A glutamine on a helix of V-type ATP synthase subunit E from Planctomycetota lies beneath the long CDR3 loop of a nanobody (VHH), amid hydrophobic and charged side chains. This subunit is the target, and the nanobody is the binder. Nothing here is measured by experiment: structures and binding effects alike are computational predictions.

Target sequence: MDTNQVVQKILNEAQAQAQKIKAQADEKLNALNAETEKELSSFEQETQRLCEKATLESKERILAGARMAALRQETETKRTLLNKVVEKTAQKIKSMNDDEYLNLIEGLIIASVKTGGEELVIGKNEKRINNDFVSRVNQKLGDKGNLRIADEKADIDAGFILRQGKRQTNASLDVMLKVAAQQLEGKLARQLFGQ

Starting binder sequence: QVQLQESGGGLVQAGGSLRLSCAASGRPFIIIGMGWFRKAPGKEREFVAAIDLLEDTIYYADSVKGRFAFSRDNAKNTVYLQMNSLKPEDTAVYYCVALVIILGPSAAGEDPEYWGQGTQVTVSS

Predicted structure:
Amino acid sequence: MDTNQVVQKILNEAQAQAQKIKAQADEKLNALNAETEKELSSFEQETQRLCEKATLESKERILAGARMAALRQETETKRTLLNKVVEKTAQKIKSMNDDEYLNLIEGLIIASVKTGGEELVIGKNEKRINNDFVSRVNQKLGDKGNLRIADEKADIDAGFILRQGKRQTNASLDVMLKVAAQQLEGKLARQLFGQ
Amino acid sequence: QVQLQESGGGLVQAGGSLRLSCAASGRPFIIIGMGWFRKAPGKEREFVAAIDLLEDTIYYADSVKGRFAFSRDNAKNTVYLQMNSLKPEDTAVYYCVALVIILGPSAAGEDPEYWGQGTQVTVSS
Repeated sequence: MDTNQVVQKILNEAQAQAQKIKAQADEKLNALNAETEKELSSFEQETQRLCEKATLESKERILAGARMAALRQETETKRTLLNKVVEKTAQKIKSMNDDEYLNLIEGLIIASVKTGGEELVIGKNEKRINNDFVSRVNQKLGDKGNLRIADEKADIDAGFILRQGKRQTNASLDVMLKVAAQQLEGKLARQLFGQ
Repeated sequence: QVQLQESGGGLVQAGGSLRLSCAASGRPFIIIGMGWFRKAPGKEREFVAAIDLLEDTIYYADSVKGRFAFSRDNAKNTVYLQMNSLKPEDTAVYYCVALVIILGPSAAGEDPEYWGQGTQVTVSS
């Protein structure tokens, strides 16, 4: 191998090495670009998914709430609507026959009873809630059922107060109307203000 | 606390009829509004029919007016949707929705809006 052949061999190896280094650099650059594009695509997909989900949830809430509000009257004030719900709730309770009323009271007692030994305080003019009714409620409470009508009466129109010791649950008509308004007030605020 | 249970969905041929029902149950409550929405694949959820129980007024979407009939049984807290002259376009999951006021002293924080789990209605051509 003469001197020119040795020099040419060295130059050919240097070119091969330079091409290898470039190919490795190009491969790393392509891999970096591919990873970056994948990360951007994943972020874009997740962002679009979150936006679509939020839009759908907002639209569904708005449509349901707006439809119910439109059924009542689009121009009514929030206060007028709350007052109408309170009035309709009171009218519905007052229009109940004795059986409907006692079924309501039974359901409220069962939902409010904790021990079964509470006293039931009724209104001064209450004639529908009597010992026969309380006996039926006690039977539905089973072994725990030991409710009794208190001797003391309350200044309430309808409903009852359930008490034992220091614990007292007020299920009078006035409280039920206040609670009804509070439930609807939260709903209207969410629909009107997006909350 | 309160549950809405839909029933009556199924598969029916075009021109056929189905009757959906929705019963509310749970703690003592008053229903102030009740209705039906539907969700078809690839479509937004849409209003179908409702009753405003404050005014005793029934409303229908234009797409179902004259074919669907809304009714109720106040004694059972149940509403019905009679669906007649069904079309393939009526294929959807049908949801019962209600505005419900929970009675009792501990209910102040309750959300009055209740939804059922849905019932599938499929109308074949």

Numbering runs sequentially along each chain, not by an antibody scheme. The glutamine is target Gln183, which initially forms a hydrogen bond with the backbone of binder Ile102. Nearby, binder Asp111 and Glu113 form salt bridges with target Arg190 and Lys187, respectively. Each trial makes replacements in the running best, which at first is the starting binder.

In trial 1, predicted affinity after p.Ala108Pro stands below that of the running best. The original CDR3 alanine rests against target Gln182, whereas the variant cannot be placed reliably on the target. Proline restricts the backbone and removes its amide hydrogen, which this part of the loop may not tolerate.

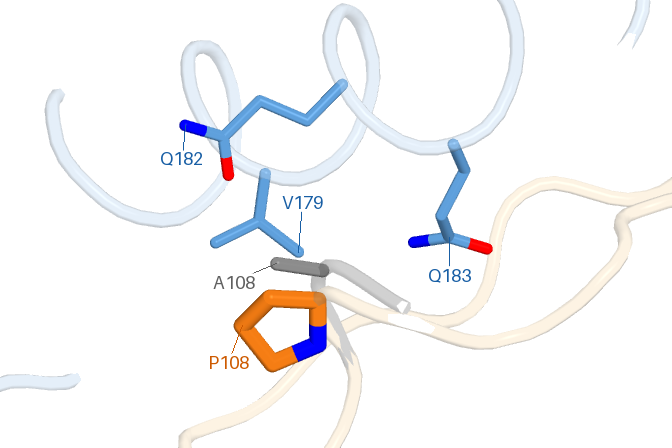
The p.Ala108Pro replacement is overlaid on the earlier pose near target Val179, Gln182 and Gln183, with the old side chain gray, the new one orange and target residues blue. The close-ups each come from a single predicted structure, whose polar contacts are dashed; the description keeps to bonds found in a majority of the models.

If the binder undergoes p.Pro28Lys and p.Ile101Arg (trial 2), its complex is predicted to form far less readily. Pro28 in CDR1 lies against target Gly107 and Leu108, and Ile101 in CDR3 against target Ala180 and Gln183. The variant has no dependable binding geometry. Both replacements bring long, positive side chains to uncharged surfaces, a plausible penalty, although their effects cannot be separated.

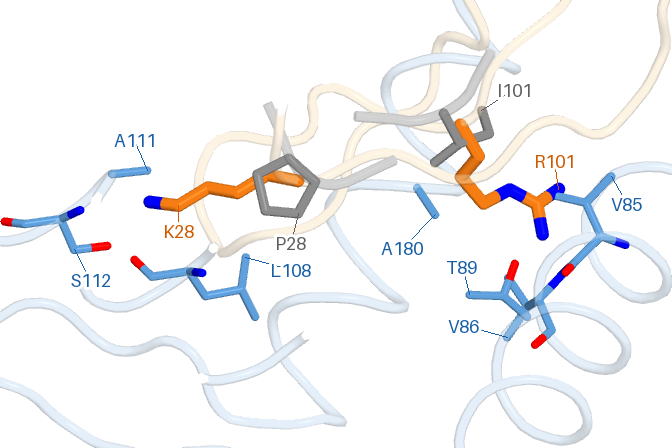
Overlaid on the earlier pose, p.Ile101Arg and p.Pro28Lys appear with target Val85, Thr89, Leu108 and Ala180.

Relative to the running best, p.Ala107Met (trial 3) is predicted to bind worse. This CDR3 alanine only grazes target Val179 and Gln183, and methionine finds no lasting contact. The binder shifts, and its Glu110 and Pro112 lose their packing against Gln183. The extra bulk seems to unsettle the loop without adding to the interface.

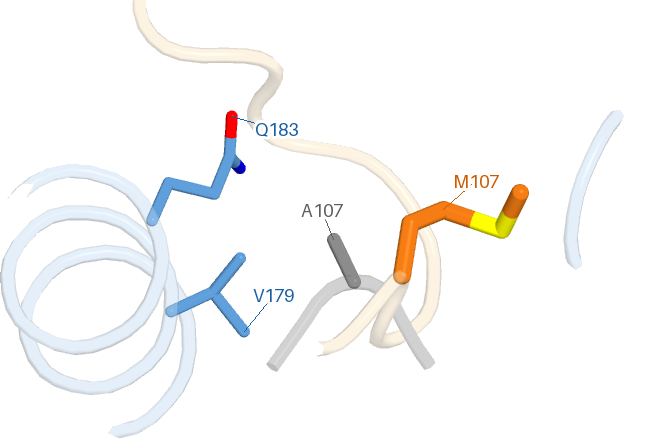
The p.Ala107Met replacement is shown with target Val179 and Gln183.

Incorporating p.Gly33Gln, p.Tyr59Arg, p.Leu99Pro and p.Ala108Asp (trial 4) is expected to reduce affinity sharply. Before the change, Gly33 in CDR1 brushes target Met68, Leu99 in CDR3 packs against it, and Ala108 meets target Gln182. Tyr59 in CDR2 lies on target Leu71 and hydrogen-bonds to its backbone. No reliable complex emerges afterward. Losing the leucine and the aromatic ring could weaken the hydrophobic contact, but no one replacement can be blamed.

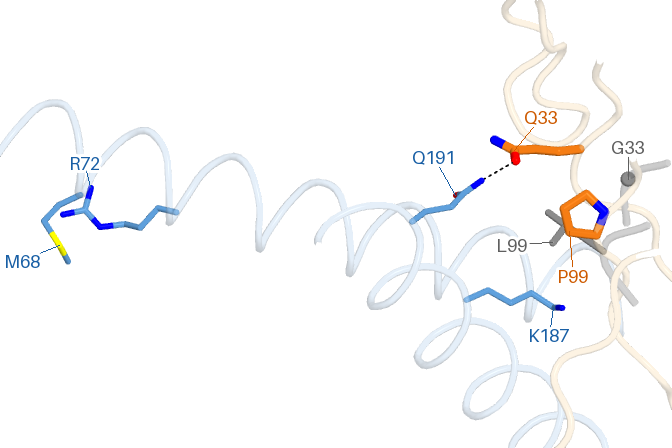
The p.Leu99Pro and p.Gly33Gln replacements are shown with target Met68, Arg72, Lys187 and Gln191.

In trial 5, computed affinity after p.Ile30Phe, p.Gly104Ala, p.Ala107Trp and p.Glu110Ala falls below that of the running best. Ile30 in CDR1 sits against target Thr89 and Lys92. In CDR3, Gly104 skims target Leu108, Met176 and Val179, Ala107 skims Val179 and Gln183, and Glu110 leans on Gln183. The variant's placement is uncertain. Tryptophan may repeat the difficulty of methionine at position 107, though this trial does not isolate it.

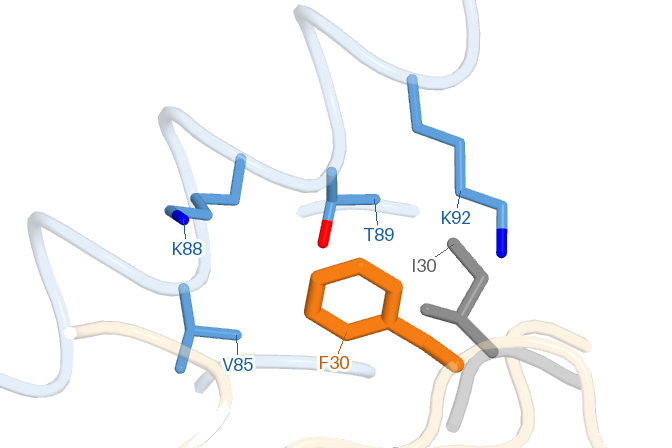
The p.Ile30Phe replacement is shown with target Val85, Lys88, Thr89 and Lys92.

With p.Ile30Thr, p.Asp52Glu, p.Tyr59Gly and p.Ile101Met (trial 6), the complex is predicted to form much less readily, and its geometry is unresolved. Asp52 in CDR2 has only a glancing contact with target Leu71, but the other original residues all pack against the target. Threonine offers less nonpolar surface to target Thr89 and Lys92, glycine has no side chain to lay on Leu71, and methionine is more flexible than the isoleucine beside target Ala180. Any of these could contribute.

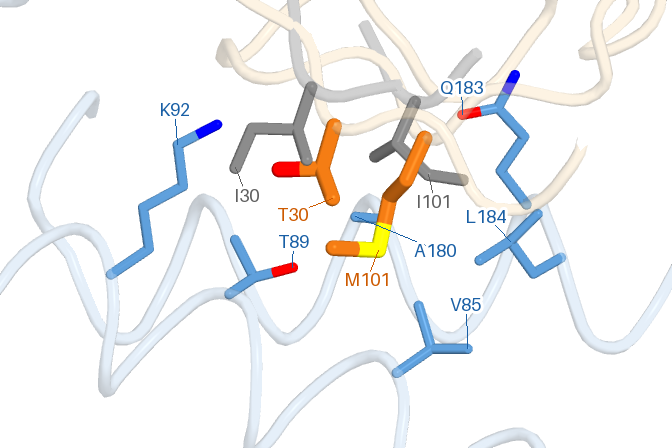
The p.Ile101Met and p.Ile30Thr replacements are shown with target Thr89, Lys92, Ala180 and Gln183.

Relative to the running best, a variant with p.Tyr59Glu, p.Leu99Phe, p.Pro105Gln and p.Pro112Gln (trial 7) is modelled to bind far worse. Binder Pro105 originally rests on the target's strand residues Thr169, Asn170 and Ala171, and Pro112 on target Gln183 and Lys187. The variant yields no trustworthy pose. Removing both prolines may loosen CDR3, but the changes facing target Leu71 and Met68 could matter as much.

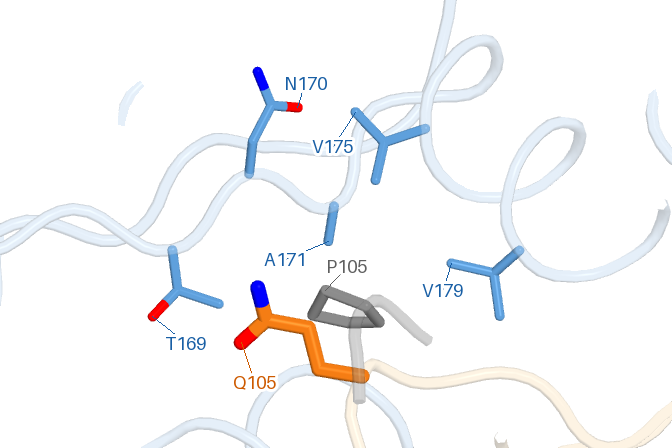
The p.Pro105Gln replacement is shown with target Thr169, Asn170 and Ala171.

Incorporating p.Ile30Phe and p.Glu110Ile (trial 8) is predicted to cut affinity greatly. The new contacts cannot be read with confidence. A rigid ring may fit target Thr89 and Lys92 less well than isoleucine does, while at position 110 a branched hydrocarbon replaces a polar neighbor of target Gln183. Neither explanation is tested alone.

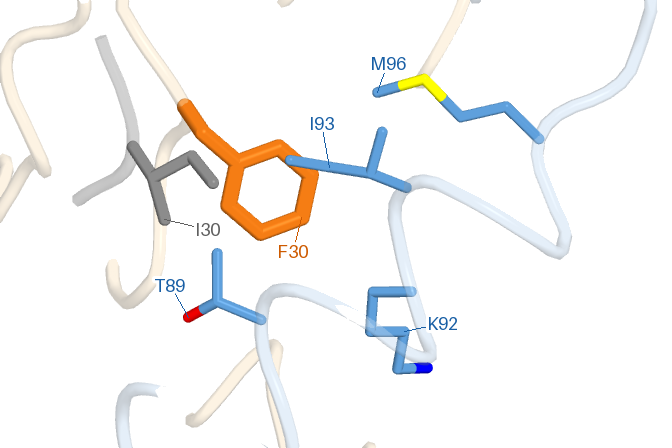
The p.Ile30Phe replacement is shown with target Thr89, Lys92, Ile93 and Met96.

In trial 9, predicted affinity after p.Leu54Trp and p.Tyr59Pro stands below that of the running best. Both lie in CDR2. Tryptophan meets the same target residues as leucine, Val85 and Lys88. Proline keeps neither the tyrosine's packing on target Leu71 nor its hydrogen bond, and the binder moves. That loss is the more visible explanation, though the tryptophan may share responsibility.

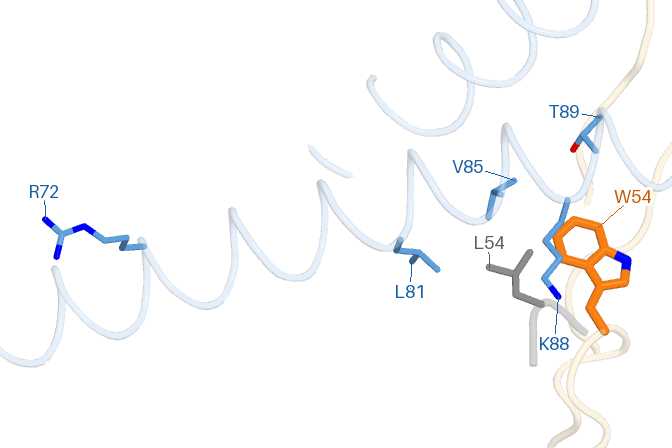
The p.Leu54Trp replacement is shown with target Leu81, Val85 and Lys88.

If the binder undergoes p.Ala107His (trial 10), its complex is expected to form less readily. The alanine's light touch on target Val179 and Gln183 gives way to an uncertain binding arrangement. Since histidine and methionine differ chemically yet each loses on its own, size is the likely common problem.

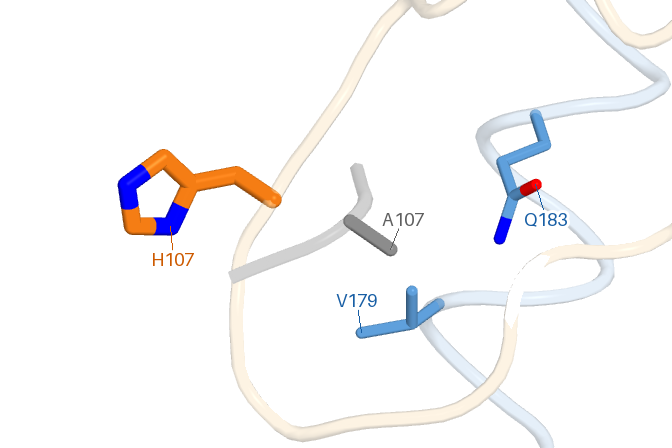
Overlaid on the earlier pose, p.Ala107His appears with target Val179 and Gln183.

Relative to the running best, p.Glu55Trp (trial 11) is predicted to bind better. The CDR2 glutamate forms a salt bridge with target Lys84, whereas tryptophan packs against target Thr80, Leu81 and Lys84. As the binder resettles, its Asp111 gains a salt bridge with target Lys187 and its Pro112 leaves Gln183. A lysine offers a hydrocarbon stem as well as a charge, and covering that stem and its neighbors apparently outweighs the ion pair. Trp55 is carried forward.

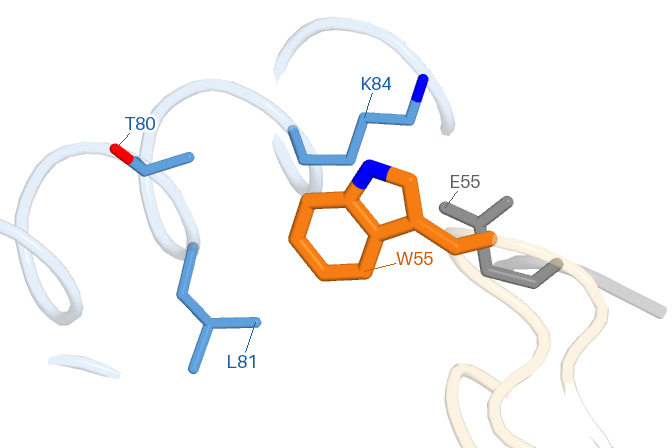
The p.Glu55Trp replacement is shown with target Thr80, Leu81 and Lys84.

Incorporating p.Ile101Leu and p.Glu110Asn (trial 12) is expected to boost affinity. Leucine retains the isoleucine's contacts with target Ala180 and Gln183 and also reaches target Val85. Asparagine stays against Gln183 and adds a hydrogen bond to it. In the adjusted pose, the backbone of binder Ala107 also hydrogen-bonds to Gln183. Better hydrophobic fit and better polar pairing are both plausible causes, and both replacements enter the running best.

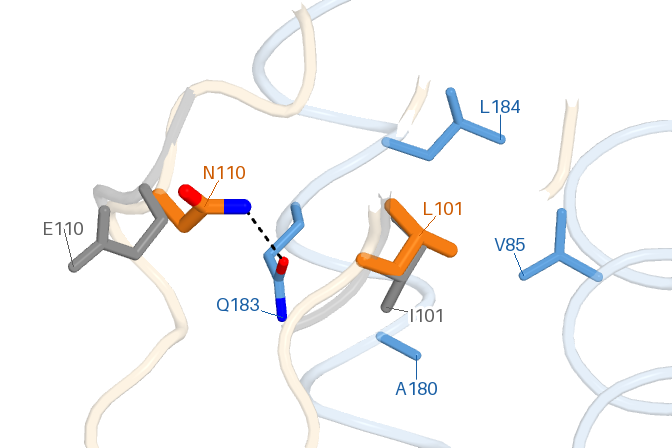
With the old binder overlaid on the new pose, p.Ile101Leu and p.Glu110Asn appear beside target Val85, Ala180, Gln183 and Leu184.

In trial 13, computed affinity after p.Gly104Ala stands far below that of the running best. Alanine still brushes target Met176 and Val179, but no longer Leu108. The binder shifts: its Leu101 loses contact with target Gln183, its Ile102 loses the backbone hydrogen bond to that residue, and its Pro105 leaves target Asn170. In this sequence background, an added methyl group seems enough to displace the loop.

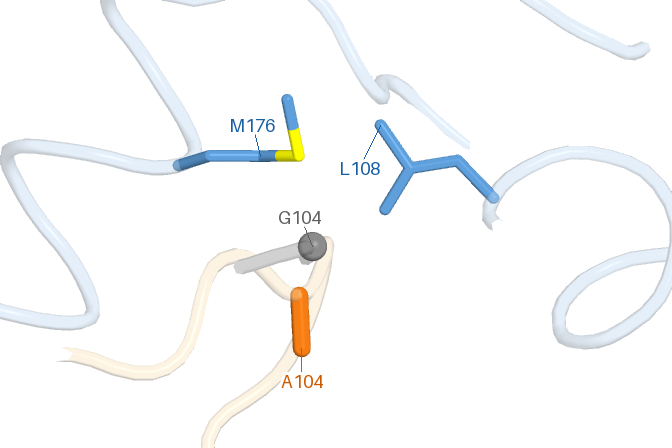
The p.Gly104Ala replacement is shown with target Leu108 and Met176.

If the binder undergoes p.Leu99Phe and p.Leu101His (trial 14), its complex is predicted to form far less readily. Leu99 has no persistent target contact in the running best, whereas Leu101 nestles against target Val85, Ala180 and Gln183. The variant cannot be positioned reliably. A polar ring may suit that largely nonpolar patch poorly, though the phenylalanine could also interfere.

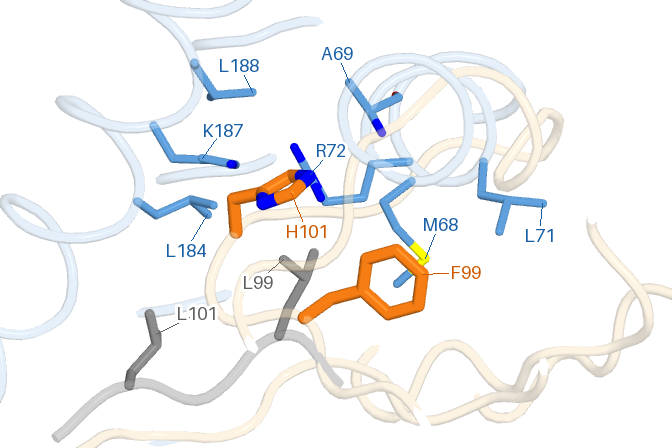
Overlaid on the earlier pose, p.Leu101His and p.Leu99Phe appear with target Met68, Leu71, Leu184 and Lys187.

Relative to the running best, a variant with p.Pro28Ala, p.Phe29Val, p.Gly104Ala and p.Asn110Glu (trial 15) is predicted to bind better. In CDR1, Ala28 keeps the proline's contacts with target Gly107 and Leu108 but gives up target Leu104. Val29 grazes that leucine, where phenylalanine had no stable contact. In CDR3, Ala104 lightly touches target Leu108, Ala111 and Val179, and the restored Glu110 lies against Gln183 without the asparagine's hydrogen bond.

The pose changes, bringing binder Arg27 onto target Gly107 and Ile110, and Trp55 onto target Lys88. Binder Ile32, Leu54 and Leu101 lose contact with target Leu184, Lys84 and Gln183, respectively. The contrast with trial 13 shows that the effect of Ala104 depends on its context. Smaller CDR1 residues may make room for it, but no variant isolates the cause. All four replacements are kept.

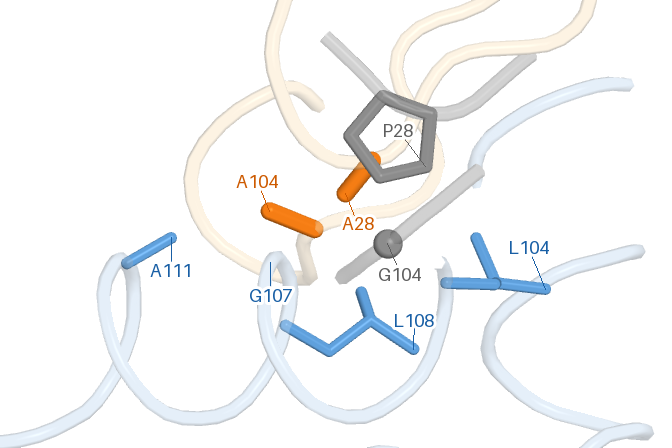
The p.Pro28Ala and p.Gly104Ala replacements are shown with target Leu104, Gly107, Leu108 and Ala111.

Incorporating p.Asp52Tyr (trial 16) is expected to reduce affinity. The CDR2 aspartate skims target Arg67 and Leu71, whereas tyrosine skims target Leu81. The binder moves, with its Ile32 gaining contact with target Val85 and its Trp55 with Leu81. These added contacts do not explain the decline.

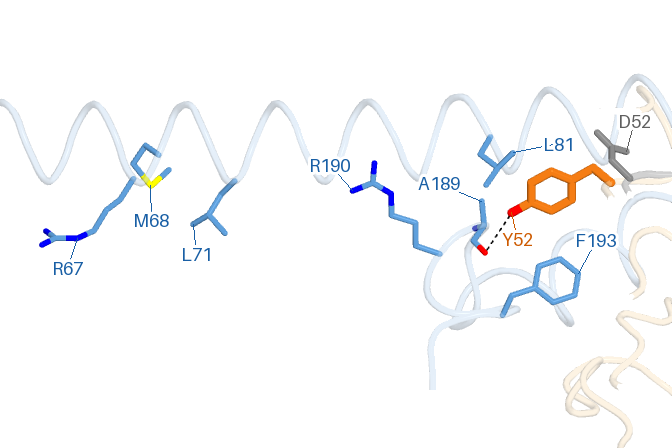
The p.Asp52Tyr replacement is shown with target Arg67, Leu71 and Leu81.

The best design overall is that of trial 15, carrying p.Pro28Ala, p.Phe29Val, p.Glu55Trp, p.Ile101Leu and p.Gly104Ala. Its interface is modelled with confidence, and it is predicted to bind far better than the starting binder.

Final binder sequence: QVQLQESGGGLVQAGGSLRLSCAASGRAVIIIGMGWFRKAPGKEREFVAAIDLLWDTIYYADSVKGRFAFSRDNAKNTVYLQMNSLKPEDTAVYYCVALVLILAPSAAGEDPEYWGQGTQVTVSS

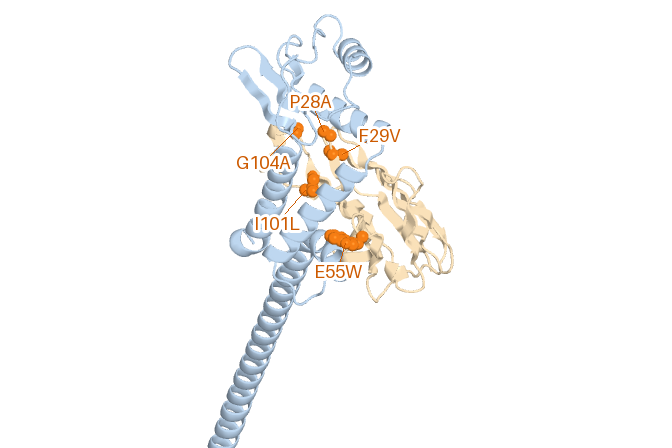
The whole final complex is shown with the target pale blue, the binder pale orange and side chains that differ from the start as orange spheres.

Against this target, the predictions favor hydrophobic packing along the helices, supported by polar contacts from CDR3. Tryptophan at binder position 55, the only gain traced to a single replacement, finally covers target Leu71, Lys84, Val85 and Lys88, with binder Leu54 alongside. Aliphatic side chains suit binder position 30 against target Thr89 and Lys92, position 99 against Met68, position 101 against Ala180 and Leu184, and position 103 against Ile93, Leu104 and Met176. A compact residue at binder position 28 fits over target Gly107 and Leu108.

The favored CDR3 presents the backbones of Ile102 and Ala107 for hydrogen bonding to target Gln183, with polar glutamate or asparagine at position 110. It keeps Pro105 against the target's strand, Pro112 beside Gln183, and acidic Asp111 and Glu113 opposite target Arg190 and Lys187.

The predictions disfavor bulk at binder position 107, proline at 108 and tyrosine at 52. Alanine at 104 is favored only in combination with other changes. Replacing Ile30 or Tyr59, or placing arginine or histidine at 101, also accompanies weaker predicted binding, but always alongside other replacements, so those cautions are less certain.